Editing a nanobody against a bacterial cupin

The target is a bacterial cupin type-2 domain-containing protein.

Target sequence: MIKRTYEELEPYFPAGHFGVTCKRYHGKDETGAQKFWIGVSEFEPDGGADWAYDDNPLEKVYFVLEGEMTVTDKDGNKYVIHKNESISFPPNEGRGLKNESGKPAKMLVIINYPDAQ

Starting nanobody, numbered sequentially rather than by an antibody scheme: QVQLQESGGGLVQAGGSLRLSCAVSGSLDSKYAMDWYRQAPGKQRELVASLYSDGRTRYADSVKGRFTITRDNAKNTVYLQMNSLKPEDTAVYYCHAGDESEDPYSKDYQYWGQGTQVTVSS

This is the structural model for those sequences.
Amino acid sequence: MIKRTYEELEPYFPAGHFGVTCKRYHGKDETGAQKFWIGVSEFEPDGGADWAYDDNPLEKVYFVLEGEMTVTDKDGNKYVIHKNESISFPPNEGRGLKNESGKPAKMLVIINYPDAQ
Amino acid sequence: QVQLQESGGGLVQAGGSLRLSCAVSGSLDSKYAMDWYRQAPGKQRELVASLYSDGRTRYADSVKGRFTITRDNAKNTVYLQMNSLKPEDTAVYYCHAGDESEDPYSKDYQYWGQGTQVTVSS
């Protein structure tokens, strides 16, 4: 078993993200995990990620730990994800993401590794 | 292999202008955002400007209206035009390419330049 603490984590810089600190907790490179990757993102007010579309077989889960985050789908519908709520994305589903709450927010991000074919 | 090479940094007086260049060598096989980050001493690296593969742009609030990111596809070069420079713009500026479609678990999902120093004197 491998325990990670916030203090040992290095930030990473995903494309299209702004006003956010992203940290990697577990994954292949971080802890040798084989099935999924886990990170945490801390959003300033108005922080977020511009529209992104993933053309790959990845599933994603956002779980809000503090504050709230707004997710926008391809049709412009907005989903406010409150503390202790989550939203999941099937493969090949785009999203917009923004902290529209006026307060800091923290969000757990879970992503699978695709099965070997 | 992709390599990013910044140039155009230097010393400039407040109110002045500077243009940074980022030459891209090699081939990017997927959609990449081209970005400029900066890092002042004792601070975390922060996003300054992004140019997405579909042409959208994004700027940090602190530089909006003063900085412009552009691309010259013929030269495979990305620019950051910096106008009305302020002492708080002093930092090392980094060119960055981030794979818009890759997940963060691949080490090849992003590339960094070596950085170029910009110093704005009052």

Every structure and binding outcome here comes from computation, not experiment.

1. In what direction, if any, would R58->V/D99->E/P104->W move predicted binding? Downward. In the starting design, our first incumbent, the binder's R58 in CDR2 rests on target F18 and forms a salt bridge with D50. In CDR3, P104 lies against target W37 and I111, while D99 only grazes A15. Valine cannot keep the bridge and tryptophan may crowd the proline's site, but the variant has no reliable pose to confirm either explanation.

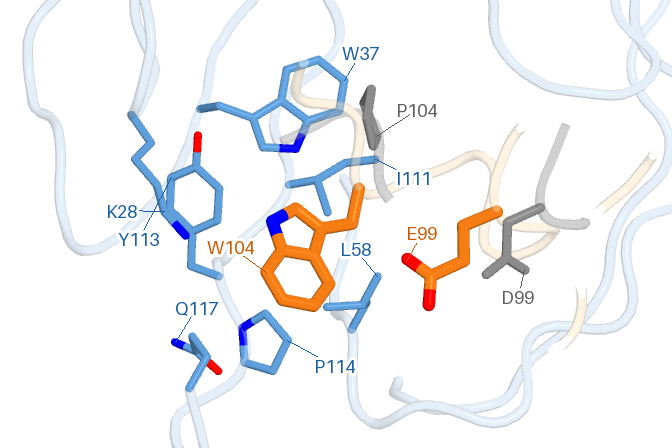
P104->W and D99->E near target W37, L58 and I111, with old side chains gray, new ones orange and target residues blue. In every panel, a dashed line is a polar contact in that particular model; the text goes by what most predictions agree on, which may be fewer bonds.

2. If D103->F went into the binder, would the modelled complex be more or less stable? More stable. The CDR3 aspartate sits against target L58 and close to the like charge of D54. Phenylalanine keeps the L58 contact and adds target Y113, so it probably helps both by removing repulsion and by covering a hydrophobic surface. This variant becomes the incumbent.

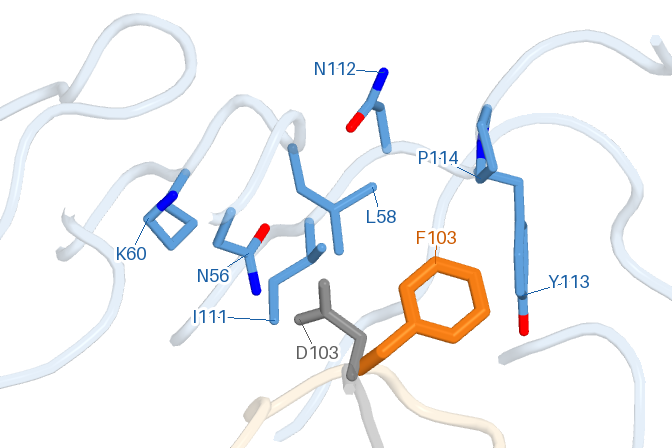
D103->F with target N56, L58, I111 and Y113.

3. Does R58->Y reduce predicted binding? Yes, sharply, and no dependable pose emerges. Tyrosine could in principle lie on target F18 as arginine does, but it has no positive charge to offer D50. Since this edit stands alone, it suggests that packing is only part of the arginine's job.

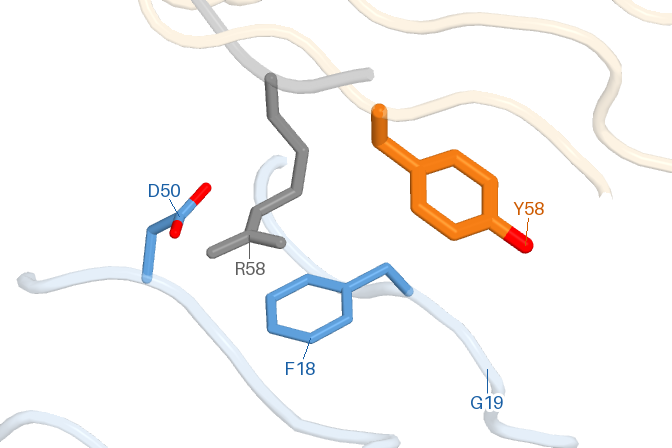
R58->Y with target F18, G19 and D50.

4. How does the Y52->L variant compare with the incumbent in predicted affinity? It falls short. The binder's Y52, in CDR2, lies against target G16 and D50 and hydrogen-bonds to D50. Leucine still touches D50 but loses both G16 and the bond. A new contact between binder K107 and target D29 apparently cannot make up for that.

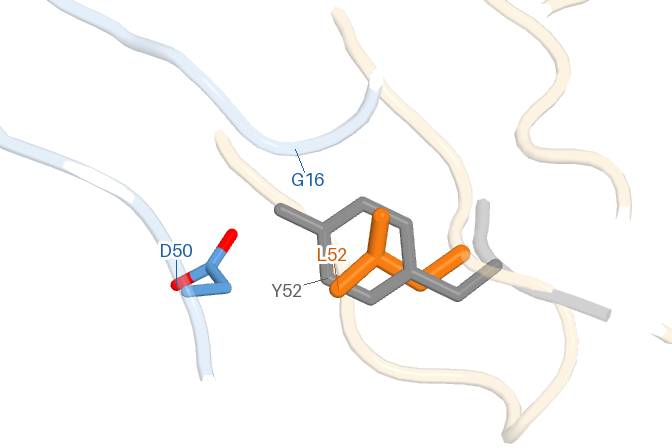
Y52->L with target G16 and D50.

5. Does S101->N/Y109->K/Q110->D render the binder less effective in the model? No, more effective. Of these CDR3 residues, S101 only brushes target Y53 and N56. Asparagine packs against Y53 and D55 and hydrogen-bonds to the backbone of Y53 and D54, while its own backbone bonds to N56. Position 109 has no lasting contact before or after, and 110 still just skims target F13.

Nearby, binder F103 gains target Y12, P104 trades W37 for P14, and the backbone of Y105 bonds to R24, although binder R56 loses its bond to the target's W51 backbone. An amide suits exposed backbone, making N101 the likeliest contributor, but the edits are not tested separately. All three join F103 in the new incumbent.

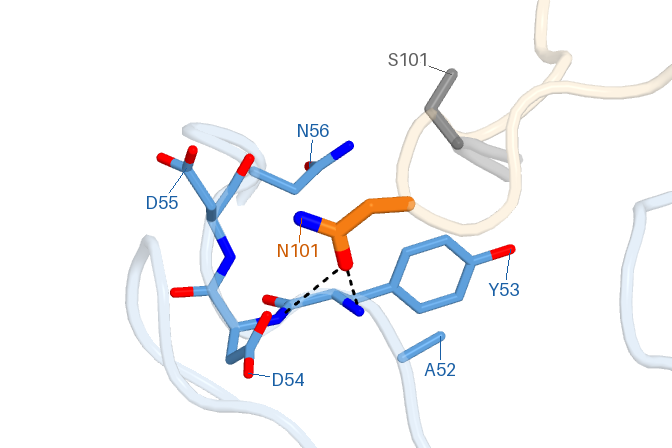
S101->N with the target loop from A52 to N56.

6. Is the Y52->F variant predicted to bind worse? Yes, much worse. The ring still meets target G16 and D50, but without a hydroxyl it cannot hydrogen-bond to D50. Farther away, binder N101 loses its bonds to the target's Y53 and D54 backbone, and F103 leaves Y12. Together with step 4, this suggests that the hydroxyl helps seat the whole binder.

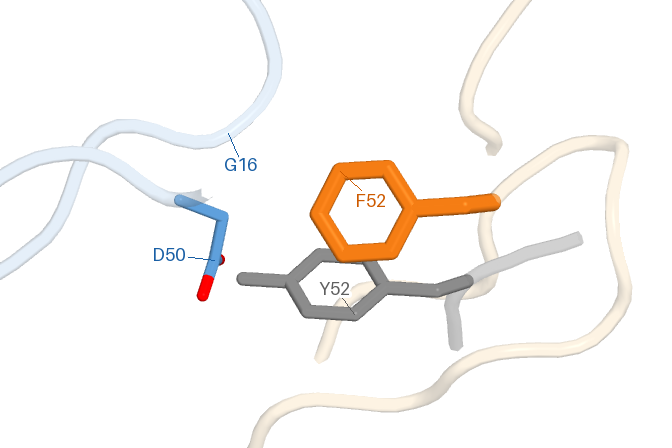
Y52->F beside target G16 and D50.

7. Which way would R56->Y/F103->I/Y105->S move predicted binding? Steeply downward. Binder position 56 hardly reaches target D50 with either side chain. In the incumbent, F103 spans target Y12, W37, Y53, L58 and I111, and Y105 covers W37, L58, I111, Y113 and P114. Isoleucine keeps only L58, and serine merely grazes D29. The pose shifts, bringing binder E102 against target Y53, N56 and K60, but that seems a poor exchange for two rings on a hydrophobic patch.

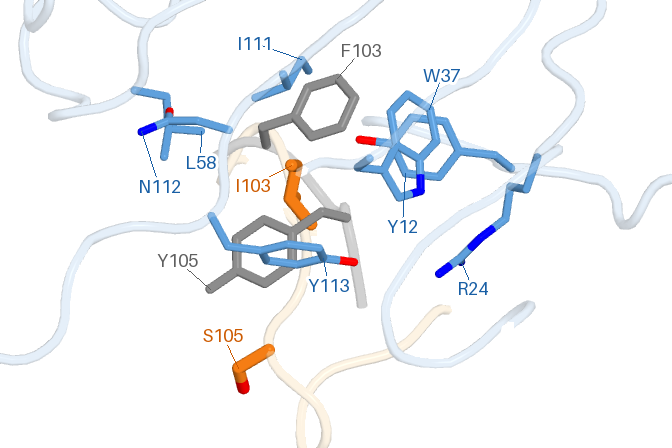
F103->I and Y105->S with target Y12, W37, L58, I111 and Y113.

8. With Y52->R/R58->H/F103->K, would the modelled complex be more or less stable? Far less stable. The salt bridge to target D50 passes from binder position 58 to the new R52, which lacks tyrosine's contact with G16, while H58 keeps only F18. Lysine at 103 retains just target L58 and puts a charge beside nonpolar residues. Binder P104 picks up target W37 and I111, but N101 loses bonds to the target backbone. The blame cannot be divided, though a bridge to D50 is evidently not sufficient.

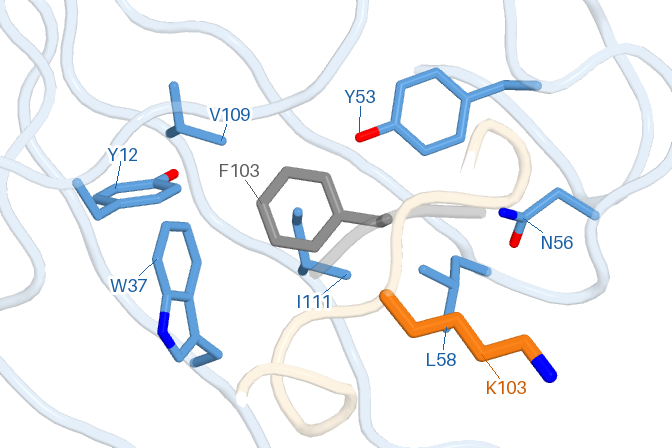
F103->K with target Y12, W37, Y53, L58 and I111.

9. Does K31->A/R58->K/N101->L reduce predicted binding? Yes, greatly, leaving no trustworthy pose. The binder's K31, in CDR1, has no steady contact to lose. Lysine preserves the charge at 58 but lacks arginine's flat, hydrogen-bonding end, and leucine's side chain cannot bond to the target backbone as N101 does. Either could be costly, so this step does not settle whether lysine can replace arginine.

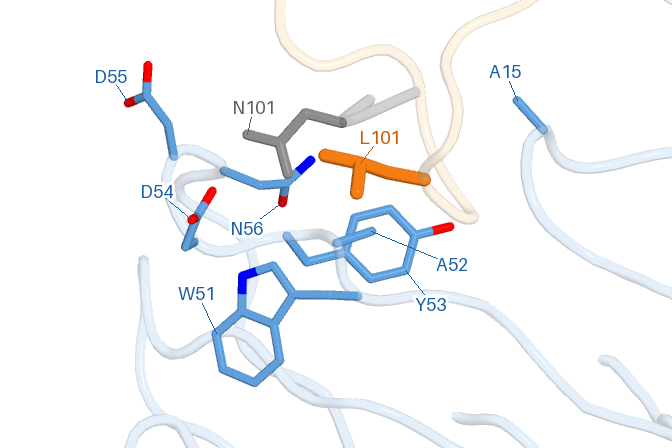
N101->L laid onto the earlier design's pose, with target A52 to N56.

10. How does the N101->Y variant measure up to the incumbent in predicted affinity? It falls far short. Tyrosine packs against target D55 and N56, hydrogen-bonds to D55 and keeps the backbone bond to N56, but gives up the bonds to Y53 and D54. Binder F103 also slips off target W37 and I111, while P104 moves from P14 to W37. The compact amide probably holds CDR3 in a position that a larger residue cannot reproduce.

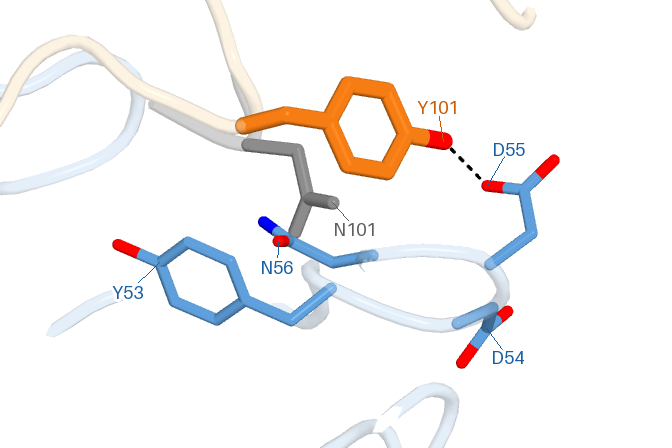
N101->Y with target Y53 to N56, the old binder laid onto the new pose.

11. Does A33->Y/Y52->E/Y105->W make the binder less effective in the model? Yes, much less, and no pose is convincing. The binder's A33, in CDR1, lies at the fringe of target A15, where tyrosine would add considerable bulk. Glutamate at 52 would face the like charge of target D50, and tryptophan may not fit where Y105 does. These explanations rest on the old contacts alone.

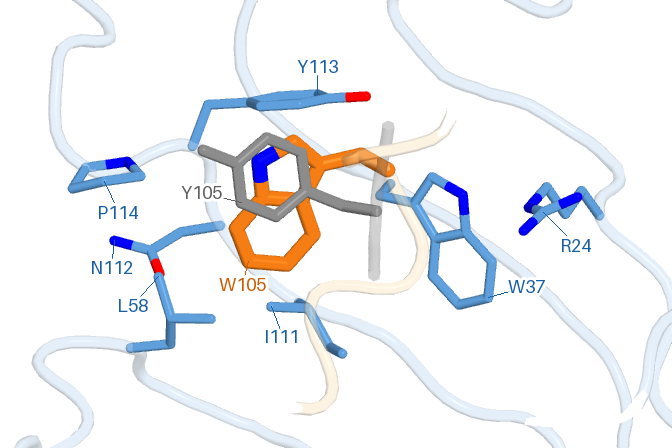
Y105->W with target W37, L58, I111, Y113 and P114.

12. Is the N101->F/P104->E/S106->N variant expected to bind worse? Yes, worse. Phenylalanine touches target D55 and N56 but makes none of asparagine's hydrogen bonds. Binder P104 lies against target Y12 and P14 and bonds through its backbone to R24, whereas glutamate finds no stable partner. Position 106 stays at the edge of target R24 and D29. Binder F103 also loses target W37, L58 and I111, suggesting that its fit depends on its neighbours.

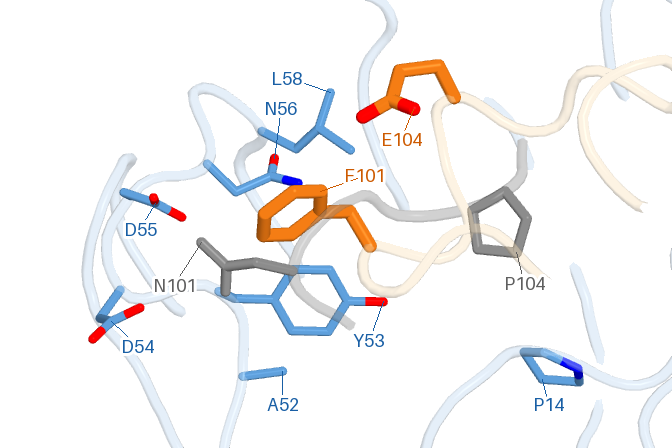
N101->F and P104->E with target P14 and A52 to N56.

13. In what direction would E100->I/Y105->S/S106->Q move predicted binding? Downward. Isoleucine turns the binder's faint contacts at 100 into packing against target A15 and A52, and Q106 only skims D29. Serine at 105 again abandons the hydrophobic patch, and N101 loses its bond to target D54. Losing the tyrosine probably outweighs any benefit from I100, which is never tested alone.

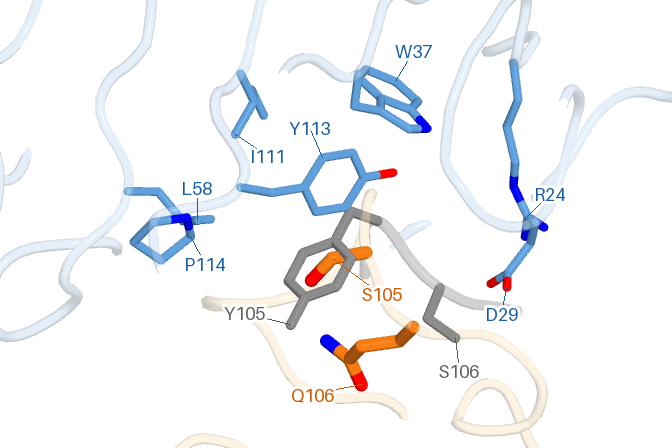
Y105->S and S106->Q with target R24, D29, W37, L58 and Y113.

14. If S106->V went into the binder, would the modelled complex gain or lose stability? It would lose stability. Both side chains only brush target R24 and D29, so the local contacts do not explain it. Elsewhere, binder K107 gains target R24 and R56 bonds to the W51 backbone, but F103 loses Y12, W37 and I111. Branched valine may alter the shape of CDR3.

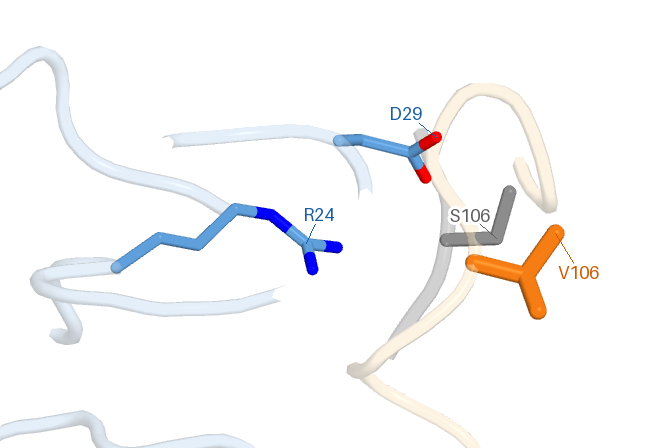
S106->V with target R24 and D29.

15. Does K31->E/Y52->I/Y105->F reduce predicted binding? Yes, by a wide margin. Binder position 31 remains out of steady contact. Phenylalanine at 105 keeps most of tyrosine's packing, losing target P114 and the backbone bond to R24. Isoleucine at 52 scarcely reaches target D50, and N101 again loses its bonds to Y53 and D54. The resemblance to step 6 points to position 52, without clearing the other edits.

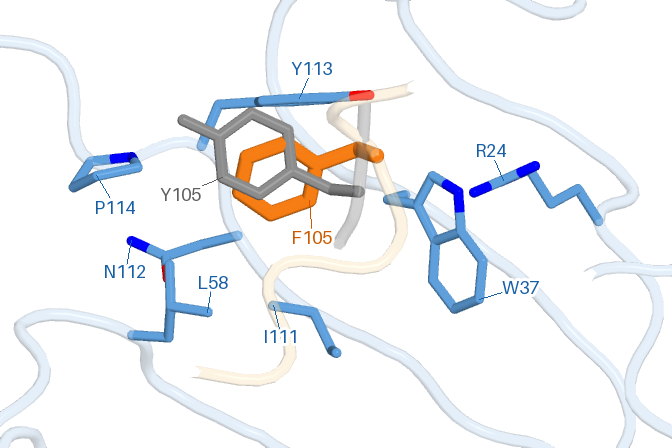
Y105->F with target R24, W37, L58, I111, Y113 and P114.

16. How does the R58->P variant compare with the incumbent in predicted affinity? It falls far below it. Proline touches target D50 but loses the salt bridge and the contact with F18, and it may also strain the binder's backbone. Binder N101 loses its bonds to target Y53 and D54, again suggesting that the CDR2 and CDR3 contacts support each other.

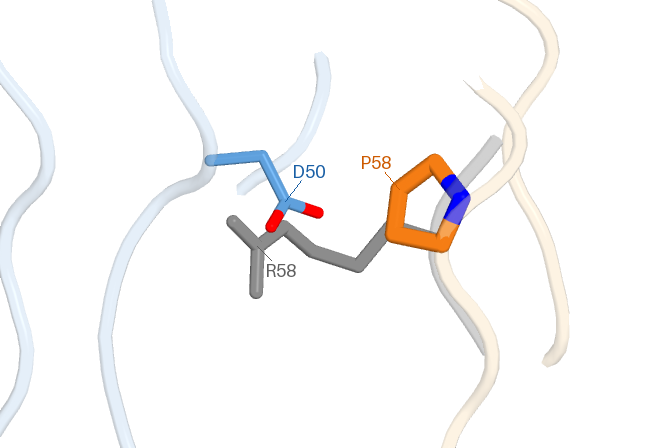
R58->P with target D50, the old binder laid onto the new pose.

The best design is the incumbent from step 5, carrying S101->N/D103->F/Y109->K/Q110->D. It is predicted to bind far better than the start, with moderate confidence in its interface.

Final sequence: QVQLQESGGGLVQAGGSLRLSCAVSGSLDSKYAMDWYRQAPGKQRELVASLYSDGRTRYADSVKGRFTITRDNAKNTVYLQMNSLKPEDTAVYYCHAGDENEFPYSKDKDYWGQGTQVTVSS

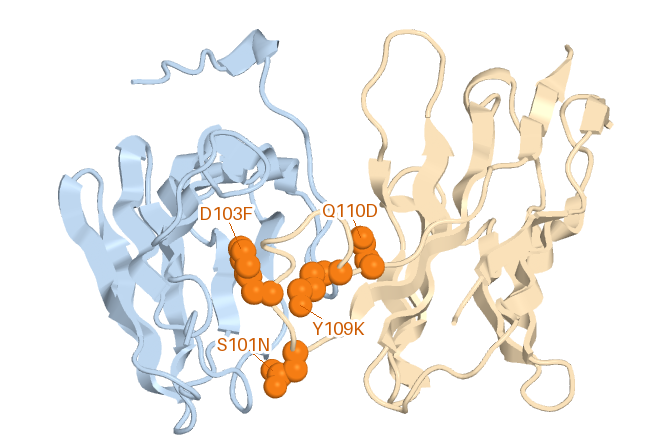
The final complex, with the target pale blue, the binder pale orange and the side chains that differ from the start as orange spheres.

The predictions favor a binder that meets target D50 with both a tyrosine hydroxyl at 52 and an arginine at 58, the latter also lying on F18. They favor a compact amide at binder position 101 for the backbone of target Y53 and D54, and aromatic rings at 103 and 105 for the hydrophobic patch around W37, L58 and I111. Between those rings, binder P104 rests on target Y12 and P14. The framework adds packing that no step tests, with Y37, R45 and W112 on target F13 and L47 on F18.

They argue against an acid at binder position 103, dropping the hydroxyl at 52 or the charge at 58, and placing a bulky ring at 101. Smaller or charged replacements for the rings at 103 and 105 also fare poorly, though only in combination with other edits. Even the lightly engaged S106 is better left as serine than changed to valine.